Editing a minibinder against a mycobacterial polyketide cyclase family protein

The target is a Mycobacterium aquaticum protein annotated as "polyketide cyclase / dehydrase and lipid transport", and the sequence here may be just one domain of it. Its site consists mainly of a helix near the start of the chain, the helix at the end, and nearby loops.

Target sequence: MIEIGSRKRNLPAPPHVVFHDLVSPRSAGVRSWLHLLDDEVAPDVLERQESGHVVWSSLWPRRVDARITFELRQGGPGGGTDLRWTLTVDEPAPDESLTGHMRKRINTLIHAKLRYTYGQ

Starting minibinder, 75 residues: MTEEKKELEIILQKIASALSARLEEIAAKSKGGRKSEEFKKLLEIFLLVMKAYAPVMSPDMKKIFKRMYKRIIKQ

Backbone model:
């Protein structure tokens, strides 16, 4: 298993709020922030530790071995949550085009769509 | 933190985020948006929620409300 992407950013919500949204990404009904593409599938939550980490199964039928690990830490002086996502796959790694697409999709879902639900 | 307090703060985040988003939207539509009756009323509600729940908010939740407030009034 190898790491093919990772990014950390602050979300303007407490860790237990972010955790709740990551373990229940579809519970908000039709207004869910988890806007998947036609070639994507909803993840299963494979692992969880309250306000600490969450592991998702792959969004991509083309790489069912992909895993997305979220690590949550309480933010610094400004508060909120420092959230790191890490993307891992089994060998061999996808080509650069698919790797770039996968990273961009995670960033869009987490650091645009989810983040937008907490305000700008 | 108790489960009841966690559930309360999940709800508080949703309320605060919705109010903050609408307030910023009104402010962005025009220069006079912050003088509108809708903006003033929504800001009063935002401040009421913050004041009413401040005694039971976690320190991090207080920081989030203050962060939102600063963005709402920045100009």
């Amino acid at each position: 298993m190898i790491e093919i992407g990772s990014r950390k950013r602050n979300l303007p919500a407490p860790p237990h709020v972010v955790f709740h949204d990551l373990v229940s990404p579809r519970s908000a009904g039709v207004r869910s922030w988890l806007h998947l593409l036609d070639d994507e599938v909803a993840p299963d939550v494979l692992e969880r530790q309250e306000s600490g980490h969450v592991v998702w199964s792959s969004l991509w039928p083309r790489r069912v071995d992909a895993r997305i690990t979220f690590e949550l830490r309480q933010g610094g002086p400004g508060g909120g949550t420092d959230l790191r996502w890490t993307l891992t796959v089994d060998e061999p790694a996808p080509d650069e085009s698919l790797t770039g697409h996968m990273r961009k999709r995670i960033n869009t879902l987490i650091h645009a769509k989810l983040r937008y639900t907490y305000g700008q | 933190m108790t489960e009841e307090k966690k559930e309360l703060e999940i709800i508080l985040q949703k309320i605060a985020s919705a109010l903050s988003a609408r307030l910023e939207e009104i402010a962005a539509k025009s220069k006079g948006g912050r003088k509108s009756e809708e903006f003033k009323k929504l800001l009063e509600i935002f401040l009421l929620v913050m004041k009413a729940y401040a005694p039971v908010m976690s320190p991090d939740m207080k920081k989030i409300f203050k962060r939102m407030y600063k963005r709402i009034i920045k100009q």

The binder lays its first and third helices against the site, around the target's Pro14, His16, Val17 and Tyr118. Every structure and every change in binding described here is computed by a model, not measured. Each step edits the incumbent, the best design so far, and is judged against it.

Step 1 changes the binder's Arg71, which rests against the target's Gln120, to Met. The modelled interaction gets weaker, and the starting design stays. The binder adopts a different pose, with Met71 against the target's His16, Val17 and His20. Removing the charged, hydrogen-bonding tip may leave this end of the third helix poorly anchored.

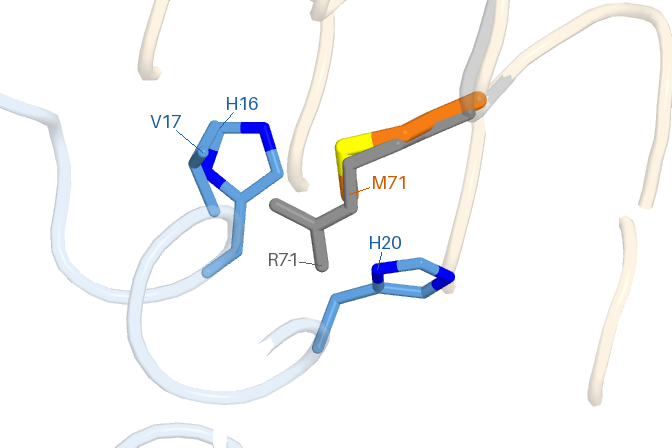
Arg71 to Met near the target's His16, Val17 and His20, with the old binder overlaid on the new pose, the old side chain gray, the new one orange and target residues blue. Here and below, any dashes link polar atoms that lie close in one sampled model; the description keeps to bonds found in a majority of the models.

Step 2 pairs Arg71 to Met with Ala21 to Asp. The binder's Ala21 has no consistent contact, while its Arg71 touches the target's Gln120. The pair is predicted to impair binding severely and is dropped. The model cannot place this variant reliably, so there are no contacts to explain why.

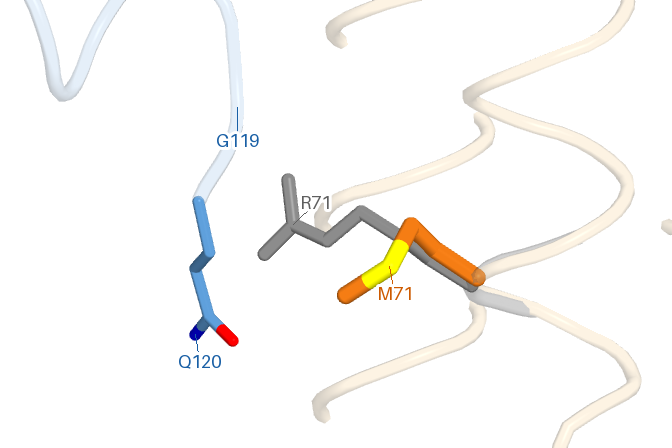
Arg71 to Met, overlaid on the earlier pose, beside the target's Gln120 and Gly119.

Step 3 turns to the binder's Glu9, which lies against the target's His16 and hydrogen-bonds to it, and edits it to Val. This is a far poorer predicted binder, with no dependable pose, and it is discarded. Valine cannot make that side-chain hydrogen bond and is less suited to a helix, either of which could matter.

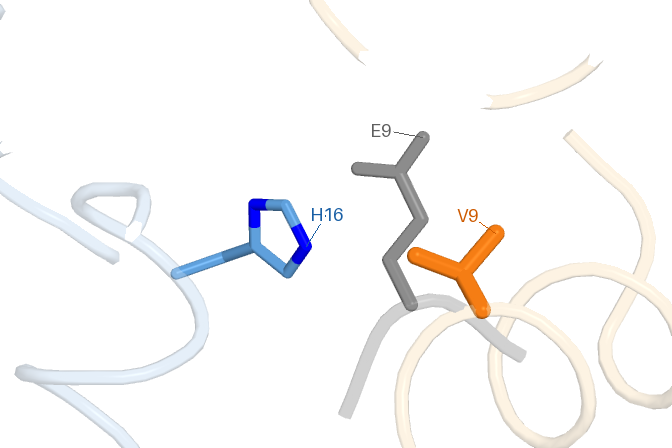
Glu9 to Val, overlaid on the earlier pose, beside the target's His16.

Step 4 makes two conservative edits, Glu9 to Gln and Arg71 to Lys, at the binder's contacts with the target's His16 and Gln120, respectively. The modelled interaction gets much weaker and the pose becomes uncertain, so neither is kept. Glutamine can hydrogen-bond but has no charge, hinting that His16 favors an acid, although Lys71 could equally be responsible.

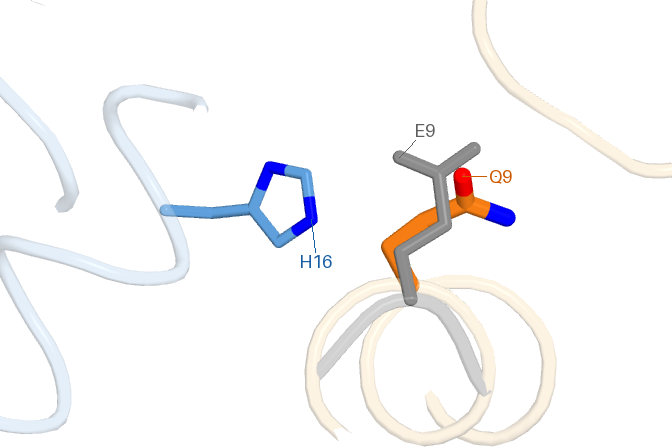
Glu9 to Gln, overlaid on the earlier pose, with the target's His16.

Step 5 tries Glu9 to Pro, again at the binder's hydrogen bond to the target's His16. The edit is predicted to be very harmful and is rejected. No convincing complex emerges. Proline removes the acid and lacks the backbone NH that a helix relies on, so it probably disturbs both contact and fold.

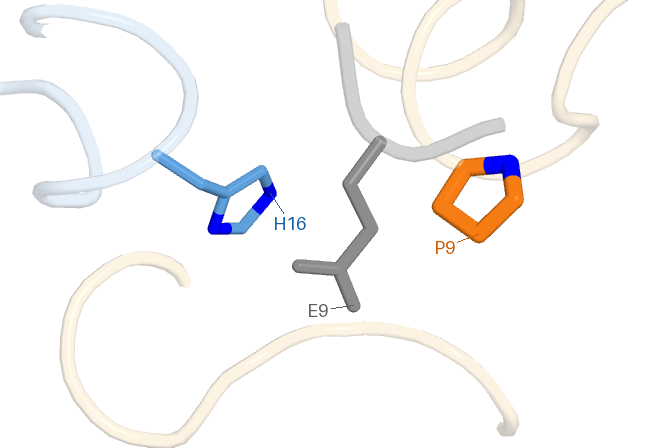
Glu9 to Pro, overlaid on the earlier pose, next to the target's His16.

Step 6 combines Met1 to His with Arg67 to Tyr. The binder's Met1 touches the target's His16, while its Arg67 hydrogen-bonds to Asn10, leans on Pro12 and sits near the like-charged Arg115. Together the edits are predicted to weaken binding greatly, and the incumbent stands. With no trustworthy pose, the loss cannot be assigned to either.

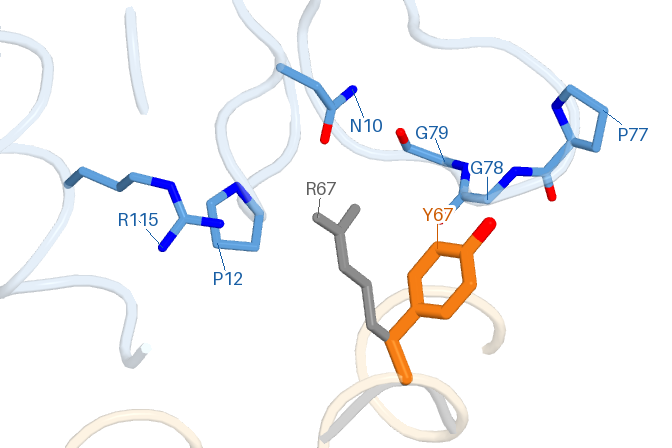
Arg67 to Tyr, overlaid on the earlier pose, near the target's Asn10, Pro12 and Arg115.

Step 7 makes Ile10 to Phe and Arg67 to Glu. The binder's Ile10 nestles against the target's Val17 and His20, and its Arg67 is still beside Asn10, Pro12 and Arg115. The result is a much poorer predicted binder, which cannot be placed with confidence and is set aside. Glutamate might ease repulsion from Arg115, but the bulkier phenylalanine or the loss of arginine's reach may outweigh that.

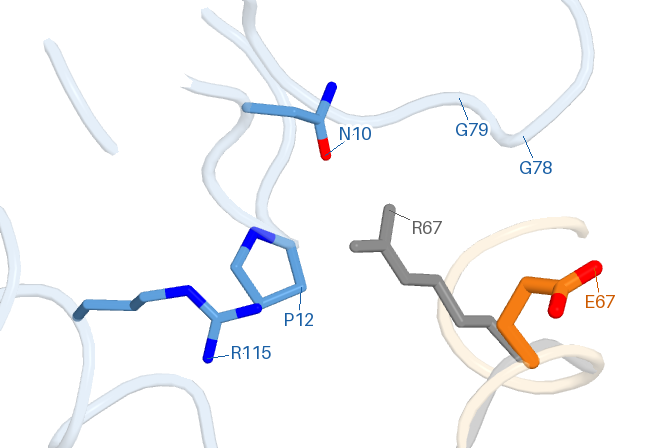
Arg67 to Glu, overlaid on the earlier pose, near the target's Asn10, Pro12 and Arg115.

Step 8 edits Lys6 to Asn. This binder lysine lies along the target's His16 and forms a salt bridge with Glu50. Predicted binding weakens sharply, no clear pose remains, and Lys6 is retained. Short, neutral asparagine probably cannot replace either the charge or the long packing surface.

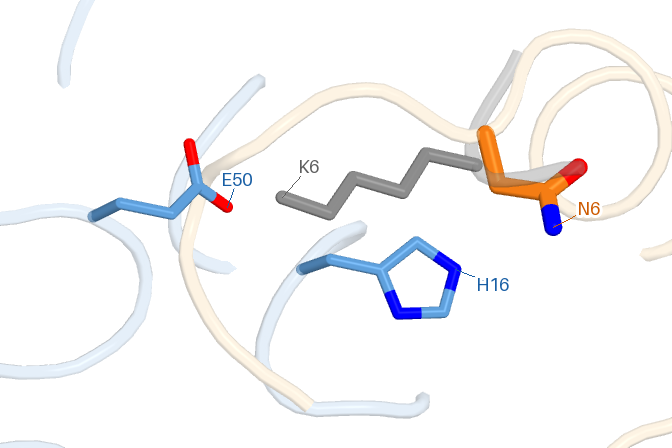
Lys6 to Asn, overlaid on the earlier pose, with the target's His16 and Glu50.

Step 9 brings Asp60 to Glu and Met68 to Arg. The binder's Asp60 sits against the target's Pro14, and its Met68 only grazes Tyr118. These edits are predicted to be very harmful and are abandoned. The placement is unreliable, leaving open whether the longer acid or the new positive charge is the problem.

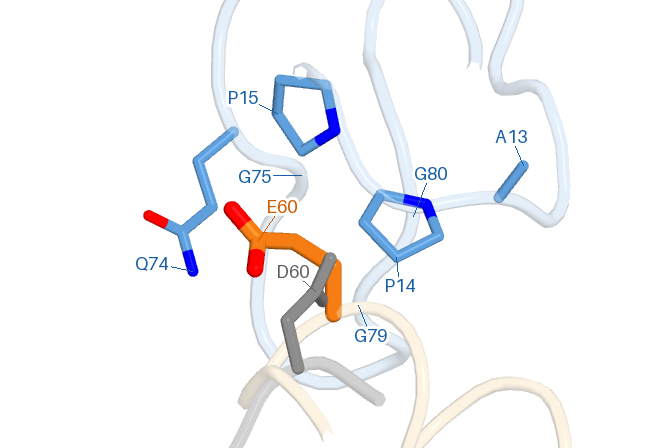
Asp60 to Glu, overlaid on the earlier pose, near the target's Pro14, Gly79 and Gly80.

Step 10 tests Ala21 to Asp alone, at a binder position with no regular target contact. The modelled interaction gets stronger, and this design becomes the incumbent. The new aspartate forms a salt bridge with the target's Arg31, touches Gly119 and hydrogen-bonds to the backbone of Gln120, which likely extends the interface along the first helix. The same edit fared badly alongside Met71 in step 2, so its benefit appears to depend on keeping Arg71.

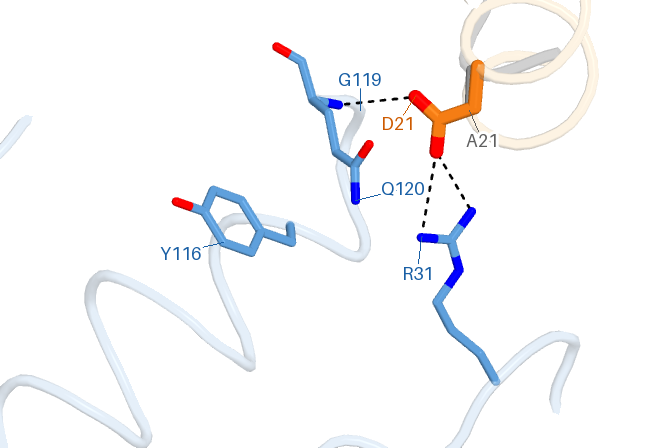
Ala21 to Asp with the target's Arg31, Gly119 and Gln120.

Step 11 joins Glu9 to Asp with Gln13 to Leu. The binder's Glu9 hydrogen-bonds to the target's His16, while its Gln13 hydrogen-bonds to the Pro12 backbone and contacts Ala13, Val17 and Tyr118. The pair is predicted to improve binding greatly, and both edits are carried forward. Asp9 keeps the bond to His16, Leu13 settles against Tyr118, and the pose shifts. The binder gains hydrogen bonds from Glu24 to the target's Tyr116 and from Asp60 to the Gly80 backbone, and its Met61 reaches Val17. Meanwhile, its Ile10 leaves Val17 and its Ser17 leaves Tyr118. The gain may come from this reseating as a whole.

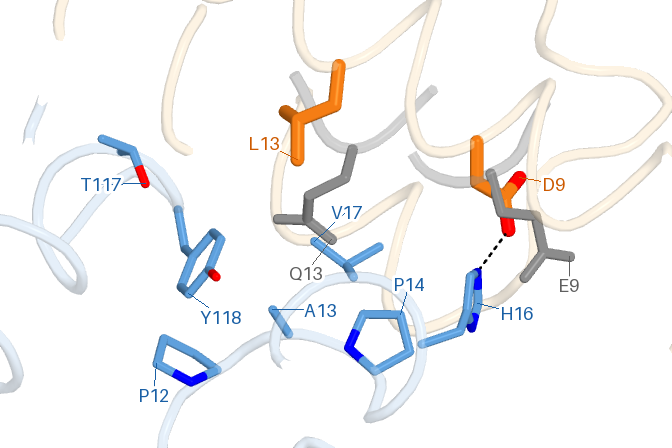
Gln13 to Leu and Glu9 to Asp, with the target's Pro12, His16, Val17 and Tyr118.

Step 12 takes the binder's Asp9, which touches and hydrogen-bonds to the target's His16, back to Glu. The edit is predicted to be harmless but no real gain, so Asp9 stays. Glutamate makes the hydrogen bond too, though it packs less against the ring. Either acid seems to serve, which points to Leu13 as the main source of the gain in step 11.

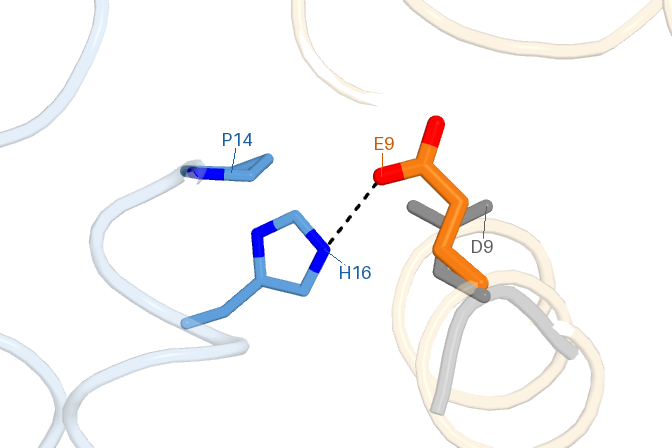
Asp9 to Glu beside the target's His16 and Pro14.

Step 13 introduces Val49 to Ile and Met61 to Phe. The binder's Val49, in the second helix, has no lasting target contact, while its Met61 lies on the target's Pro14 and Val17. The modelled interaction gets far weaker, with no credible pose, and both edits are dropped. A rigid ring may not fit where flexible methionine does, though Ile49 could also upset the binder's own packing.

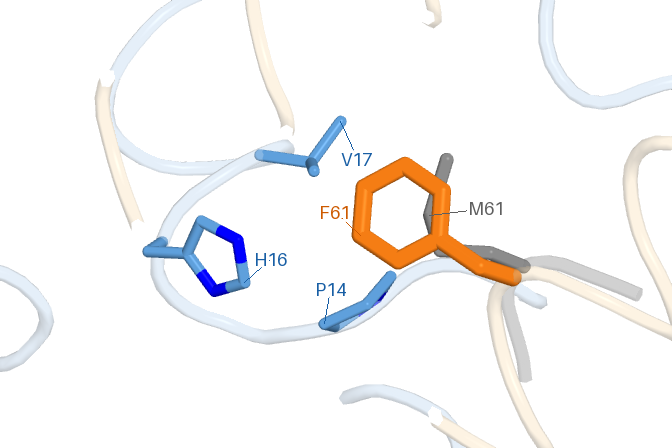
Met61 to Phe near the target's Pro14, His16 and Val17.

Step 14 combines Lys14 to Gly with Arg71 to Met. The binder's Lys14 just brushes the target's His20. Its Arg71 now hydrogen-bonds to both the backbone and side chain of Tyr116 and rests on that residue and Gly119. This variant is a far poorer predicted binder and is not kept. Met71 touches the target's Tyr116, Gly119 and Gln120 without those hydrogen bonds, and the binder's Glu24 also loses its bond to Tyr116. That fits the earlier methionine results, but Gly14, which only skims the target's Gly29, may also loosen the first helix.

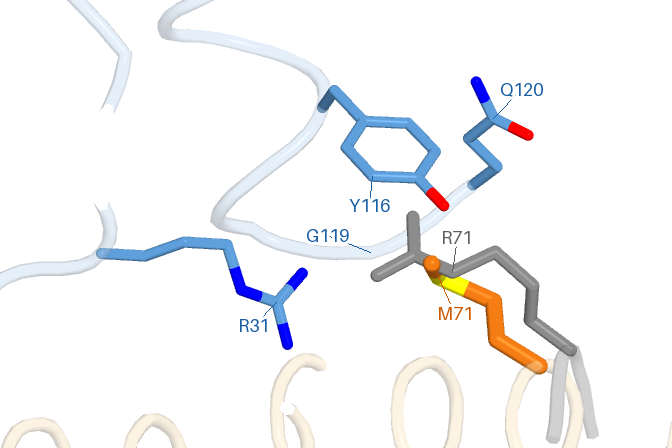
Arg71 to Met with the target's Tyr116, Gly119 and Gln120.

Step 15 makes Ile10 to Ala and Ala18 to Glu. The binder's Ile10 contacts the target's His20, and its Ala18 hardly reaches Val30. The edits are predicted to impair binding heavily, and the incumbent is unchanged. Without a reliable pose, lost hydrophobic packing and a charge placed near the nonpolar Val30 are both plausible causes.

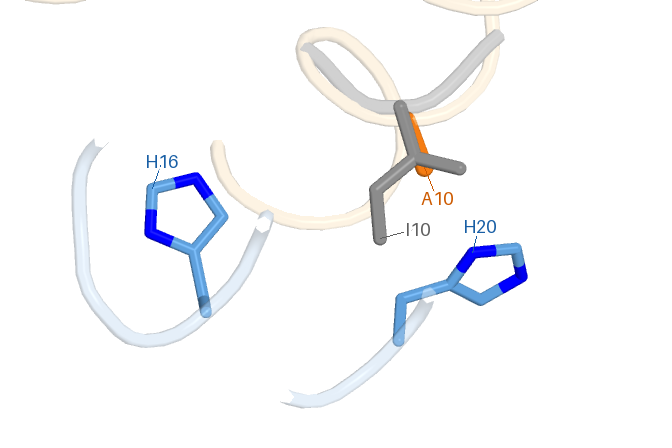
Ile10 to Ala, overlaid on the earlier pose, with the target's His16 and His20.

Step 16 edits the binder's Ser17, in only faint contact with the target's Thr117, to Arg. Predicted binding is about the same, and Ser17 stays. The arginine forms a salt bridge with the target's own Asp21 and both touches and hydrogen-bonds to Thr117, while the binder's Met61 loses Val17. The cost of immobilizing and desolvating a long, charged side chain may cancel what the new contacts offer.

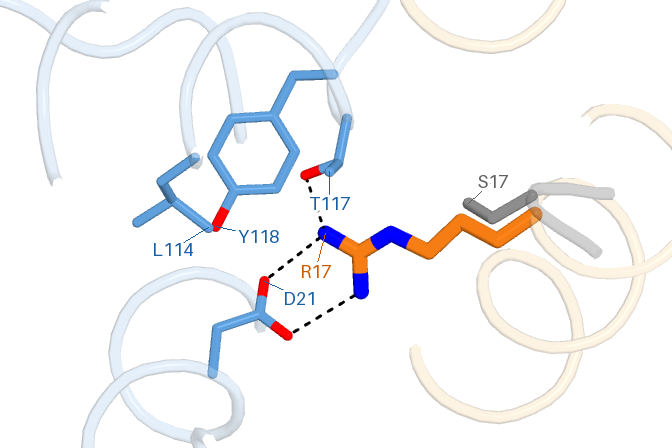
Ser17 to Arg with the target's Asp21, Thr117 and Tyr118.

Step 17 pairs Leu13 to His with Glu25 to Asp. The binder's Leu13 rests on the target's Tyr118, and its Glu25 has no persistent partner. The edits are predicted to strengthen binding, and both are adopted. His13 lies against the target's Val17, Thr117 and Tyr118 and hydrogen-bonds to the backbone and side chain of Thr117. Asp25 forms a salt bridge with the target's Arg31, and the binder's Ile10 regains Val17 as Met61 loses it. A ring that both packs and hydrogen-bonds seems suited to this partly polar spot, but the gain cannot be divided between the edits.

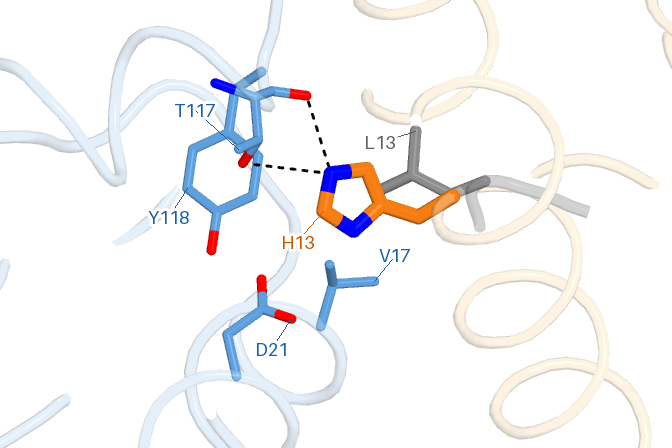
Leu13 to His among the target's Val17, Thr117 and Tyr118.

This design is the best overall, a far better predicted binder than the start, with a confidently modelled interface. It carries Glu9 to Asp, Gln13 to His, Ala21 to Asp and Glu25 to Asp, all in the first helix.

Final sequence: MTEEKKELDIILHKIASALSDRLEDIAAKSKGGRKSEEFKKLLEIFLLVMKAYAPVMSPDMKKIFKRMYKRIIKQ

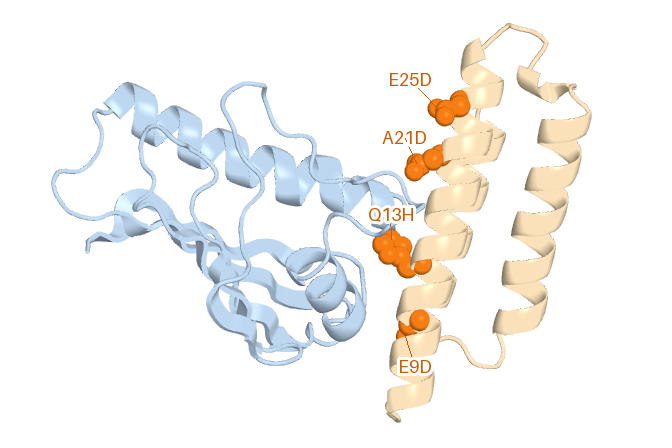
The whole final complex, with the target pale blue, the binder pale orange and the side chains that differ from the start as orange spheres.

Along the binder's first helix, the predictions favor Lys6 and an acid at position 9 against the target's His16. Position 13 does well with leucine against Tyr118, or with histidine, which also bonds to Thr117 and was tested only alongside Asp25. Aspartate at 21, and perhaps at 25, suits the target's Arg31, while the binder's Glu24 supplies a hydrogen bond to Tyr116. In the third helix, they favor keeping Arg71 at the target's Tyr116.

The evidence for keeping the binder's Ile10 on the target's Val17 and His20, Asp60 and Met61 on Pro14, and Arg67 near Pro12 is less direct, since each was edited only as part of a pair. The predictions argue most clearly against asparagine at binder position 6, valine or proline at 9, and methionine at 71.